Client: What chemical problem does this site pose? The target is a RusA-family endodeoxyribonuclease from Campylobacter, and the binder is an antibody Fv.

Target: MKLVYVLRLENLTYNPVPYKRTTQRQKWVDKGYKKYLAFKELLRWQFKAQNKAEPRLSGRYHVSIVATYKDKTHGDTDNIAKGVNDALFSDDKLVSGDYDFRYGKFGGLEVKIYKVE

Starting design: VH: EVQLQESGPSLVKPSQTLSLTCSVTGDSVSRKSYSWIRKFPGNKLEYMGYIFDGGDILYHPSLKSRISITRDTSKNQHYLQLSSVTTEDTATYYCANNNAKYWGEGTLVTVSA VL: DIVLTQSPATLSVTPGDSVSLSCRASQSIETYLHWYQQKSHESPRLLIKYAEQRLSGIPSRFSGSGSGTDFTLSINSVETEDFGMYFCQQAESLPATFGGGTKLEIK

The two are predicted to dock like this:
């Protein structure tokens, strides 16, 4: 495995946002889903800005994630990795990962992407 | 609760292959990442390699030519094989989960003629 | 590889003493440092993750500090159950690496 990309979000005034699925016809009224979509767009924009690459990675990868929560009002932590994979990869079935979390003054997210050979 | 247990021979002759099993309870080997770690005489700890939730593997570069990590999801086990051992491979061998929060009890393997 | 240097190699103390254990990294690891305790005949136990965050069930006499390259594990008022080995580990890059350890022993 070789480290190929790093994405860092720092100094967020909110906690990292987990993946949210909606099955409702009117996806636009679900505040949780809208919050996730906004965070997904942030991930994709920041990935492109920081790595000069399109956030539609294809191939086999390993993704190491550390979430920083600013407080304990966060939801299911398992869905952070799913949200990152949904944001950055064209086929998340080829993506393995590690996830951990910590607390800090600000919300944040560090994503290290390794190419699997 | 997650529990990890190493098993295998305690004595291996030089040039042979060391084979160990990690049995996992309270979690699934296919849904979490695991690692093999060894502690040498003199208290040096070394990550040997990782098996990730998707089955992908990362080996320590110094071991890459002679290490194999595999799993059997139906038995909820993962395995270490280290070929061409020498007395310098004498160590206590541990399996651990993601981020080494949970460790097995460890098993001492002595490599001796 | 990131090299972690722990000092001193051995600390001899009397129960009730307060001690500090040093871990220094060969390059910045930000706050991506973990501390482990290993008592005789036991497996390592994770005490502190990310330099300062004590795990649940770890006594409050243990604390961690530092960032970048210089890290400290502090034990206020050492108890007899605290004697053993202490290891730092970097979590900045794979593969993770450990320091050489500090042995905490009774004087």
């Amino acid at each position: 495995m070789k480290l190929v990309y790093v994405l860092r979000l720092e100094n967020l005034t909110y906690n990292p946002v987990p993946y949210k699925r909606t099955t409702q016809r009117q996806k636009w009224v679900d505040k949780g889903y809208k919050k996730y979509l906004a965070f997904k767009e942030l991930l994709r924009w920041q990935f492109k800005a920081q790595n000069k690459a399109e956030p539609r990675l294809s191939g086999r990868y390993h993704v190491s994630i550390v979430a920083t929560y600013k407080d304990k009002t966060h939801g299911d932590t398992d869905n952070i990795a799913k949200g990152v994979n949904d944001a950055l990869f064209s086929d998340d079935k080829l993506v393995s990962g590690d996830y951990d979390f910590r607390y800090g003054k600000f919300g944040g997210l560090e994503v290290k992407i390794y190419k699997v050979e | 609760e997650v529990q990890l247990q190493e098993s295998g021979p305690s004595l291996v002759k030089p040039s042979q292959t060391l084979s160990l099993t990690c049995s996992v309870t309270g979690d699934s080997v296919s849904r979490k990442s695991y690692s093999w770690i060894r502690k040498f005489p003199g208290n040096k700890l070394e990550y040997m390699g990782y098996i990730f939730d998707g089955g992908d593997i990362l080996y320590h570069p110094s071991l890459k030519s002679r290490i194999s990590i595999t799993r059997d999801t139906s038995k909820n086990q993962h395995y270490l094989q280290l070929s061409s051992v020498t007395t310098e491979d004498t160590a206590t061998y541990y399996c651990a989960n993601n981020n080494a929060k949970y460790w097995g009890e460890g098993t001492l393997v002595t490599v001796s003629a | 590889d990131i090299v972690l240097t722990q000092s001193p190699a051995t600390l001899s103390v009397t129960p009730g003493d307060s001690v500090s254990l040093s871990c220094r990294a060969s390059q910045s690891i930000e706050t991506y440092l973990h501390w482990y305790q290993q008592k005789s005949h036991e497996s390592p136990r994770l005490l502190i993750k990310y330099a300062e965050q004590r795990l649940s069930g770890i006594p409050s006499r243990f604390s961690g500090s530092g960032s970048g390259t210089d890290f400290t594990l502090s034990i206020n008022s050492v108890e007899t159950e605290d004697f053993g080995m202490y290891f730092c580990q970097q979590a900045e890059s794979l593969p993770a690496t450990f320091g050489g350890g500090t042995k905490l022993e009774i004087k």

Consultant: The site is mostly strands, with acidic and basic side chains close together, so the binder must complement both. Numbering runs sequentially along each chain. All structures and outcomes here are computed, not measured.

Client: The first mutant is light-chain Y to F at position 32. The tyrosine hydrogen-bonds to target E110 and rests against it. Would the swap be expected to raise or lower predicted binding?

Consultant: Lower it, most likely. Phenylalanine lies against target V66 and E110 but cannot form the hydrogen bond, which suggests the hydroxyl matters.

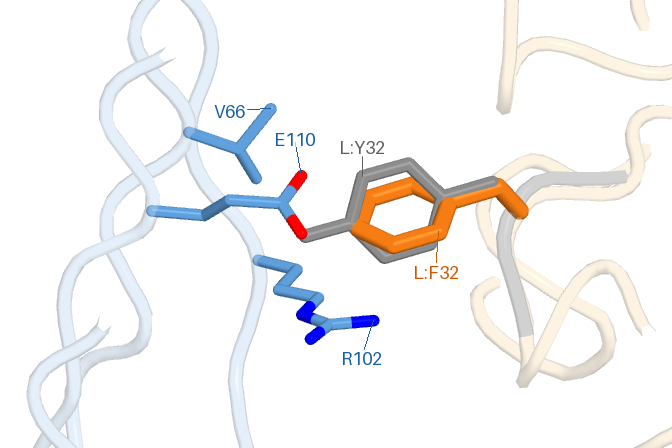
Light-chain Y to F at position 32 near target V66, R102 and E110, with the old side chain gray, the new orange and the target blue. Only one of the repeated predictions is pictured each time, with dashes for its possible hydrogen bonds; only those that persist from model to model count as bonds in the text.

Client: Take heavy-chain F to D at position 52 with N to S at position 98. F52 sits against target M1 and H62, while N98 grazes target D98 and Y99. Suppose I claim this is predicted to bind better than the parent.

Consultant: I disagree; predicted binding is far worse, with no reliable pose. Trading an aromatic ring for a charge may be costly, but the swaps cannot be separated.

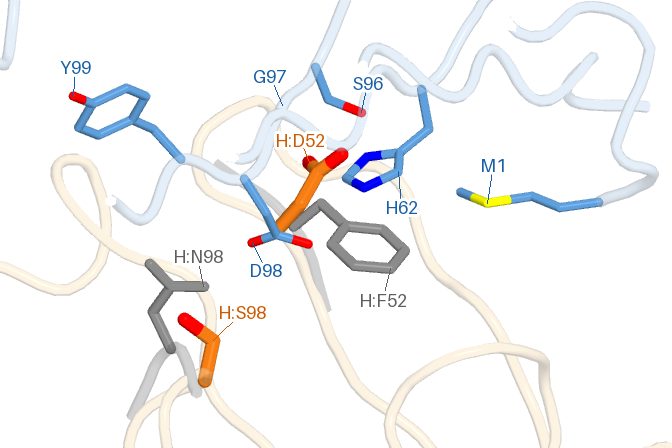
Heavy-chain F to D at position 52 and N to S at position 98, overlaid on the parent's pose near target M1, H62 and D98.

Client: Heavy-chain G54, in CDR-H2, only brushes target S96. Is the effect of G to H at position 54 positive, negative or null?

Consultant: Null for predicted affinity, so the parent stays. Histidine meets target V95 and S96 and hydrogen-bonds to the V95 backbone. Heavy-chain N99 loses contact with target D100, perhaps offsetting that.

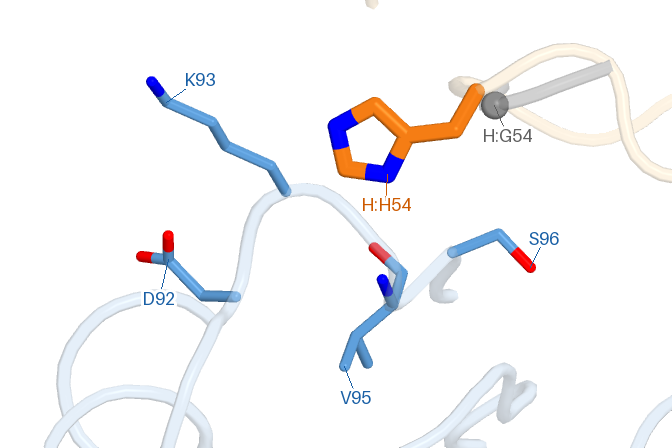
Heavy-chain G to H at position 54 near target V95 and S96.

Client: Light-chain T31 hydrogen-bonds to target R102. Does T to S at position 31 weaken or strengthen modelled binding?

Consultant: Neither; it is predicted to hold steady, and threonine stays. Serine scarcely reaches R102, so that bond seems to contribute little.

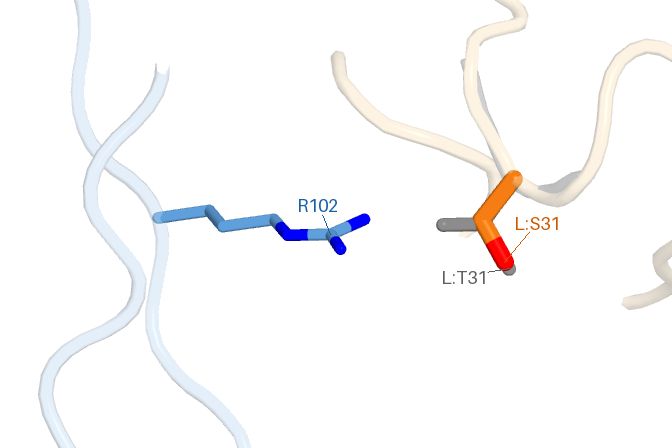
Light-chain T to S at position 31 near target R102.

Client: What about heavy-chain S to R at position 33 with N to E at position 99? S33 skims target G97 and D98, and N99 leans on target D100. Would binding be expected to rise or fall?

Consultant: Fall, by the prediction. R33 forms a salt bridge with target D98, but E99 puts a negative charge beside target D100. That repulsion may outweigh the bridge, though neither swap appears alone.

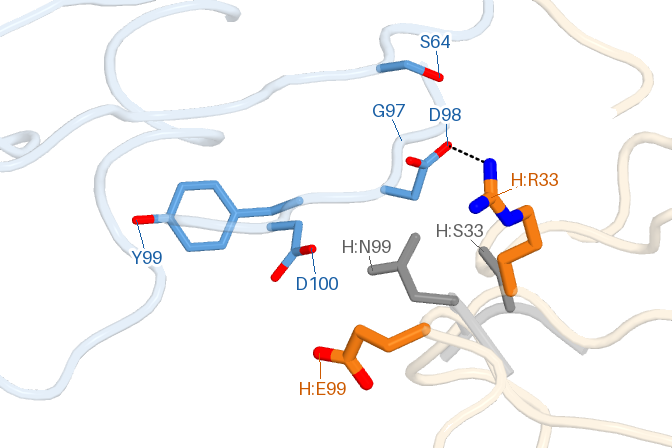
Heavy-chain S to R at position 33 and N to E at position 99 near target D98 and D100.

Client: Light-chain Y50 lies against target V66, D100 and R102 and hydrogen-bonds to D100. Would you agree that Y to M at position 50 makes a better predicted binder?

Consultant: No, it is modelled to bind worse. Methionine touches the same residues without the hydrogen bond. The polar tip, the ring's shape or both probably count.

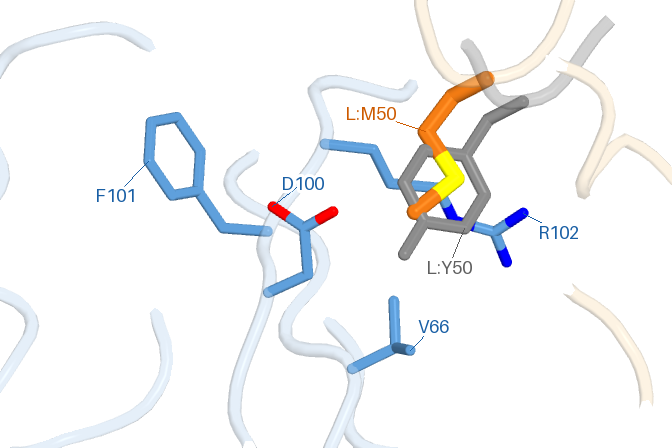
Light-chain Y to M at position 50 near target V66, D100 and R102.

Client: Consider heavy-chain D to E at position 56 with N to D at position 98. D56 forms a salt bridge with target R60 and touches V116; N98 is just within reach of target D98 and Y99. Positive, negative or null?

Consultant: Strongly negative for predicted affinity, and no dependable pose emerges. A new acid near target D98 could be repelled, but the longer side chain at position 56 may share the blame.

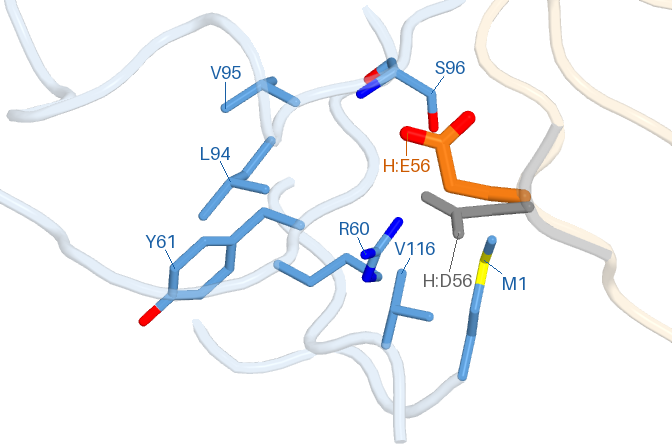
Heavy-chain D to E at position 56, overlaid on the parent's pose near target R60 and V116.

Client: Now pair heavy-chain F to Y at position 52 with light-chain S to R at position 93. F52 contacts target M1 and H62, and S93 grazes target Y114. Is computed binding weaker or stronger?

Consultant: Weaker, the prediction says. Y52 leaves target M1 and lies against H62, S96 and D98, while R93 settles on target Y114. Heavy-chain K101 gains a salt bridge to target D100 as heavy-chain N99 loses touch with it. These mixed changes give no clear explanation.

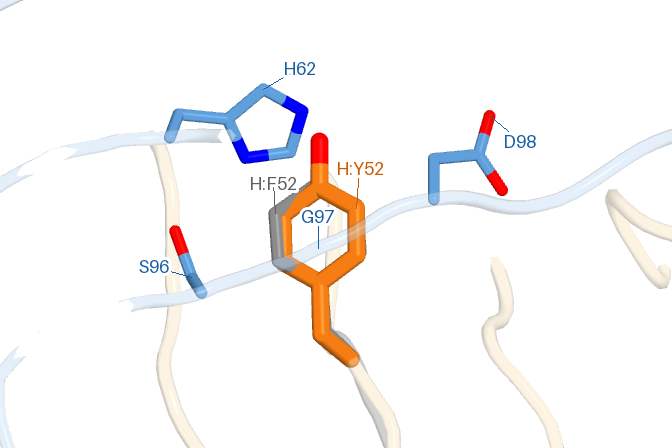
Heavy-chain F to Y at position 52 near target H62, S96 and D98, with the parent overlaid on the mutant's pose.

Client: Try heavy-chain G to F at position 54 with light-chain K to Y at position 49. G54 brushes target S96. K49, a framework residue, forms a salt bridge with target D100 and hydrogen-bonds to the F101 backbone. Would these swaps raise or lower predicted binding?

Consultant: They are expected to lower it sharply, leaving no trustworthy pose. Histidine is tolerated at position 54, so losing the lysine's bonds is my main suspect, though phenylalanine is not cleared.

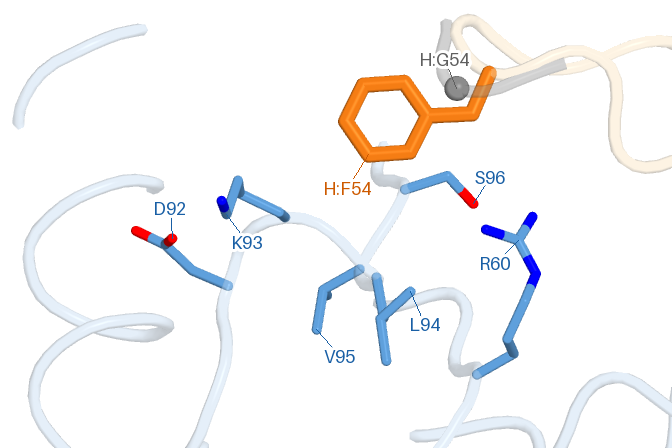
Heavy-chain G to F at position 54 near target K93, V95 and S96.

Client: Light-chain E30 forms a salt bridge with target R8 and sits near the like charge of target E110. Say I claim E to R at position 30 improves modelled binding. Agree or disagree?

Consultant: Agree, it is predicted to bind better, and it becomes the parent. Arginine forms a salt bridge with target E110, although it lies near the positive R8 and K112. Matching E110 apparently matters more.

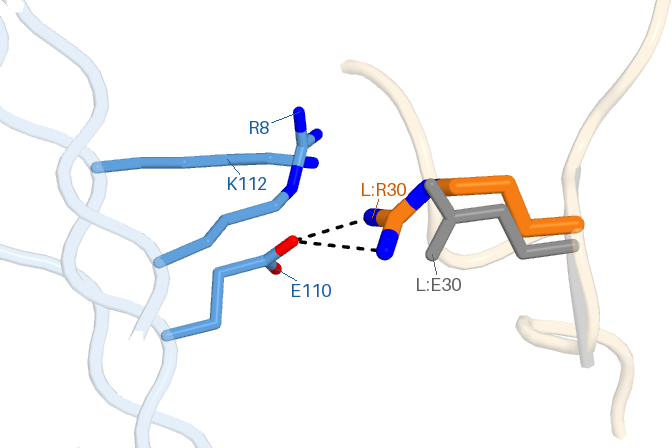
Light-chain E to R at position 30 near target R8, E110 and K112.

Client: Heavy-chain D53 touches target S96 and hydrogen-bonds to the G97 backbone. Is D to Q at position 53 positive, negative or null against this parent?

Consultant: Null, as computed, so aspartate stays. Glutamine rests on both residues without the hydrogen bond, and heavy-chain L58 slips off target M1. Neither contact looks decisive.

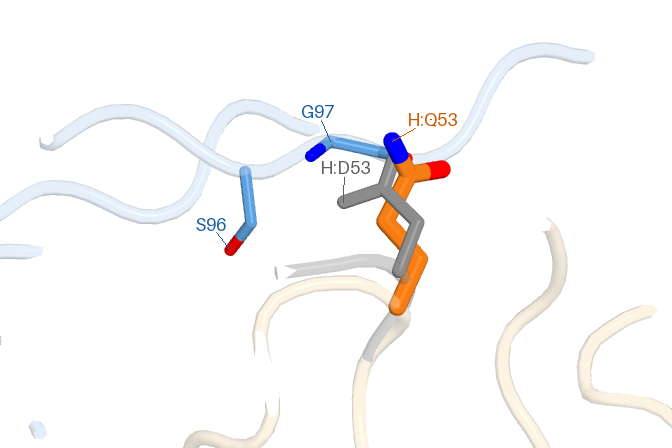
Heavy-chain D to Q at position 53 near target S96 and G97.

Client: Combine heavy-chain D to L at position 56 with light-chain Y to V at position 32. D56 pairs with target R60 and touches V116. Y32 lies against target V66, R102 and E110, hydrogen-bonding to the last. Does predicted binding weaken or strengthen?

Consultant: It is expected to weaken. L56 meets target H62, S96 and V116 with no salt bridge, and V32 makes no lasting contact. Contacts with target M1 and light-chain E92's bridge to target R8 also go. Losing the tyrosine plausibly contributes, as in the first mutant.

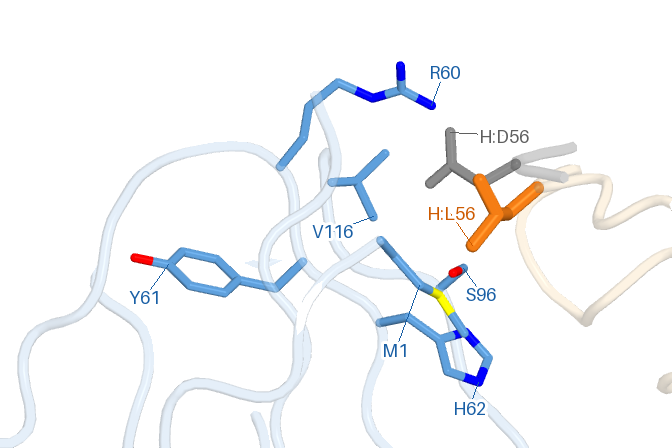
Heavy-chain D to L at position 56 near target R60, H62, S96 and V116.

Client: Take heavy-chain G to K at position 54 with N to R at position 99. G54 skims target S96, and N99 leans on target D100. Would computed binding rise or fall?

Consultant: Rise, most likely, and both swaps enter the parent. K54 touches target S96 and hydrogen-bonds to the V95 backbone. R99 keeps contact with target D100, adding a salt bridge to D98 and a hydrogen bond to the I65 backbone. Histidine makes similar contacts at position 54 without benefit, so I suspect the arginine, but no mutant isolates it.

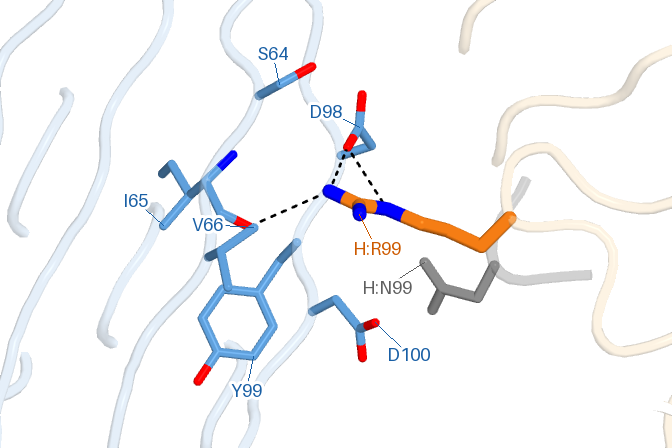
Heavy-chain N to R at position 99 near target I65, D98 and D100.

Client: Here is heavy-chain R to K at position 31 with D to V at position 56. R31 has no stable target contact, while D56 bridges to target R60 and touches V116. Do you agree this is expected to bind better?

Consultant: I disagree; it is predicted to be about equal, so the parent stands. K31 also makes no stable contact, V56 rests on target S96 and V116, and heavy-chain K54 gains a hydrogen bond to the target's D92 backbone. The R60 salt bridge appears replaceable here.

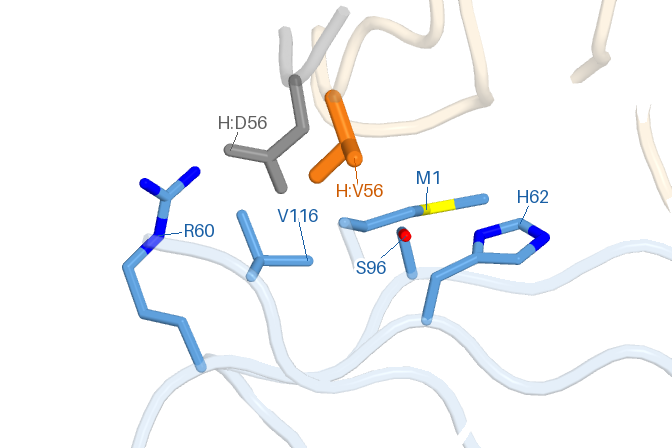
Heavy-chain D to V at position 56 near target R60, S96 and V116.

Client: Consider heavy-chain R to K at position 99 with light-chain Y to H at position 50. R99 bonds to target D98 and the I65 backbone and touches D100. Y50 contacts target V66, D100 and R102, hydrogen-bonding to D100. Positive, negative or null?

Consultant: Negative for modelled affinity. K99 keeps the salt bridge but loses the backbone bond, while H50 keeps its hydrogen bond but packs less against target D100. Light-chain R30 gains a bridge to target E10, and light-chain T31 loses its bond to target R102. Either swap could be responsible; perhaps shape matters alongside charge and hydrogen bonding.

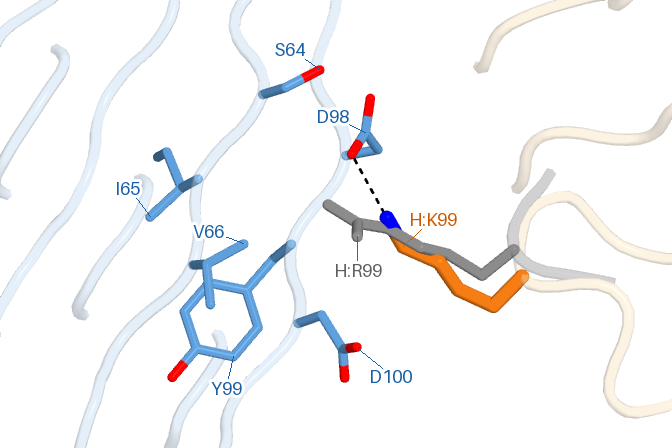
Heavy-chain R to K at position 99 near target I65, D98 and D100.

Client: Which design is best overall?

Consultant: The one with light-chain E to R at position 30, heavy-chain G to K at position 54 and heavy-chain N to R at position 99. It is predicted to bind far better than the start, with a confidently modelled interface.

Final design: VH: EVQLQESGPSLVKPSQTLSLTCSVTGDSVSRKSYSWIRKFPGNKLEYMGYIFDKGDILYHPSLKSRISITRDTSKNQHYLQLSSVTTEDTATYYCANNRAKYWGEGTLVTVSA VL: DIVLTQSPATLSVTPGDSVSLSCRASQSIRTYLHWYQQKSHESPRLLIKYAEQRLSGIPSRFSGSGSGTDFTLSINSVETEDFGMYFCQQAESLPATFGGGTKLEIK

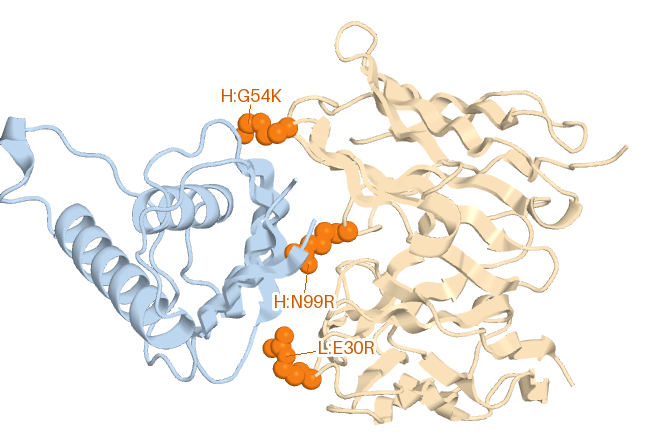
The whole final complex, with the target pale blue, the binder pale orange and the changed side chains as orange spheres.

Client: So what does this target want?

Consultant: The predictions favor positive charges and hydrogen-bond donors facing its acids. Light-chain R30 and Y32 serve target E110, light-chain K49 and Y50 serve target D100, and heavy-chain R99 reaches target D98 and the I65 backbone. The two tyrosines and R30 have the clearest support. Evidence for K49, R99, heavy-chain K54 and heavy-chain F52, which covers target M1 and H62, comes only from paired swaps. Light-chain position 31 and heavy-chain positions 31, 53 and 56 tolerate some change. The predictions argue against replacing either tyrosine and, more tentatively, against acids at heavy-chain positions 52, 98 and 99.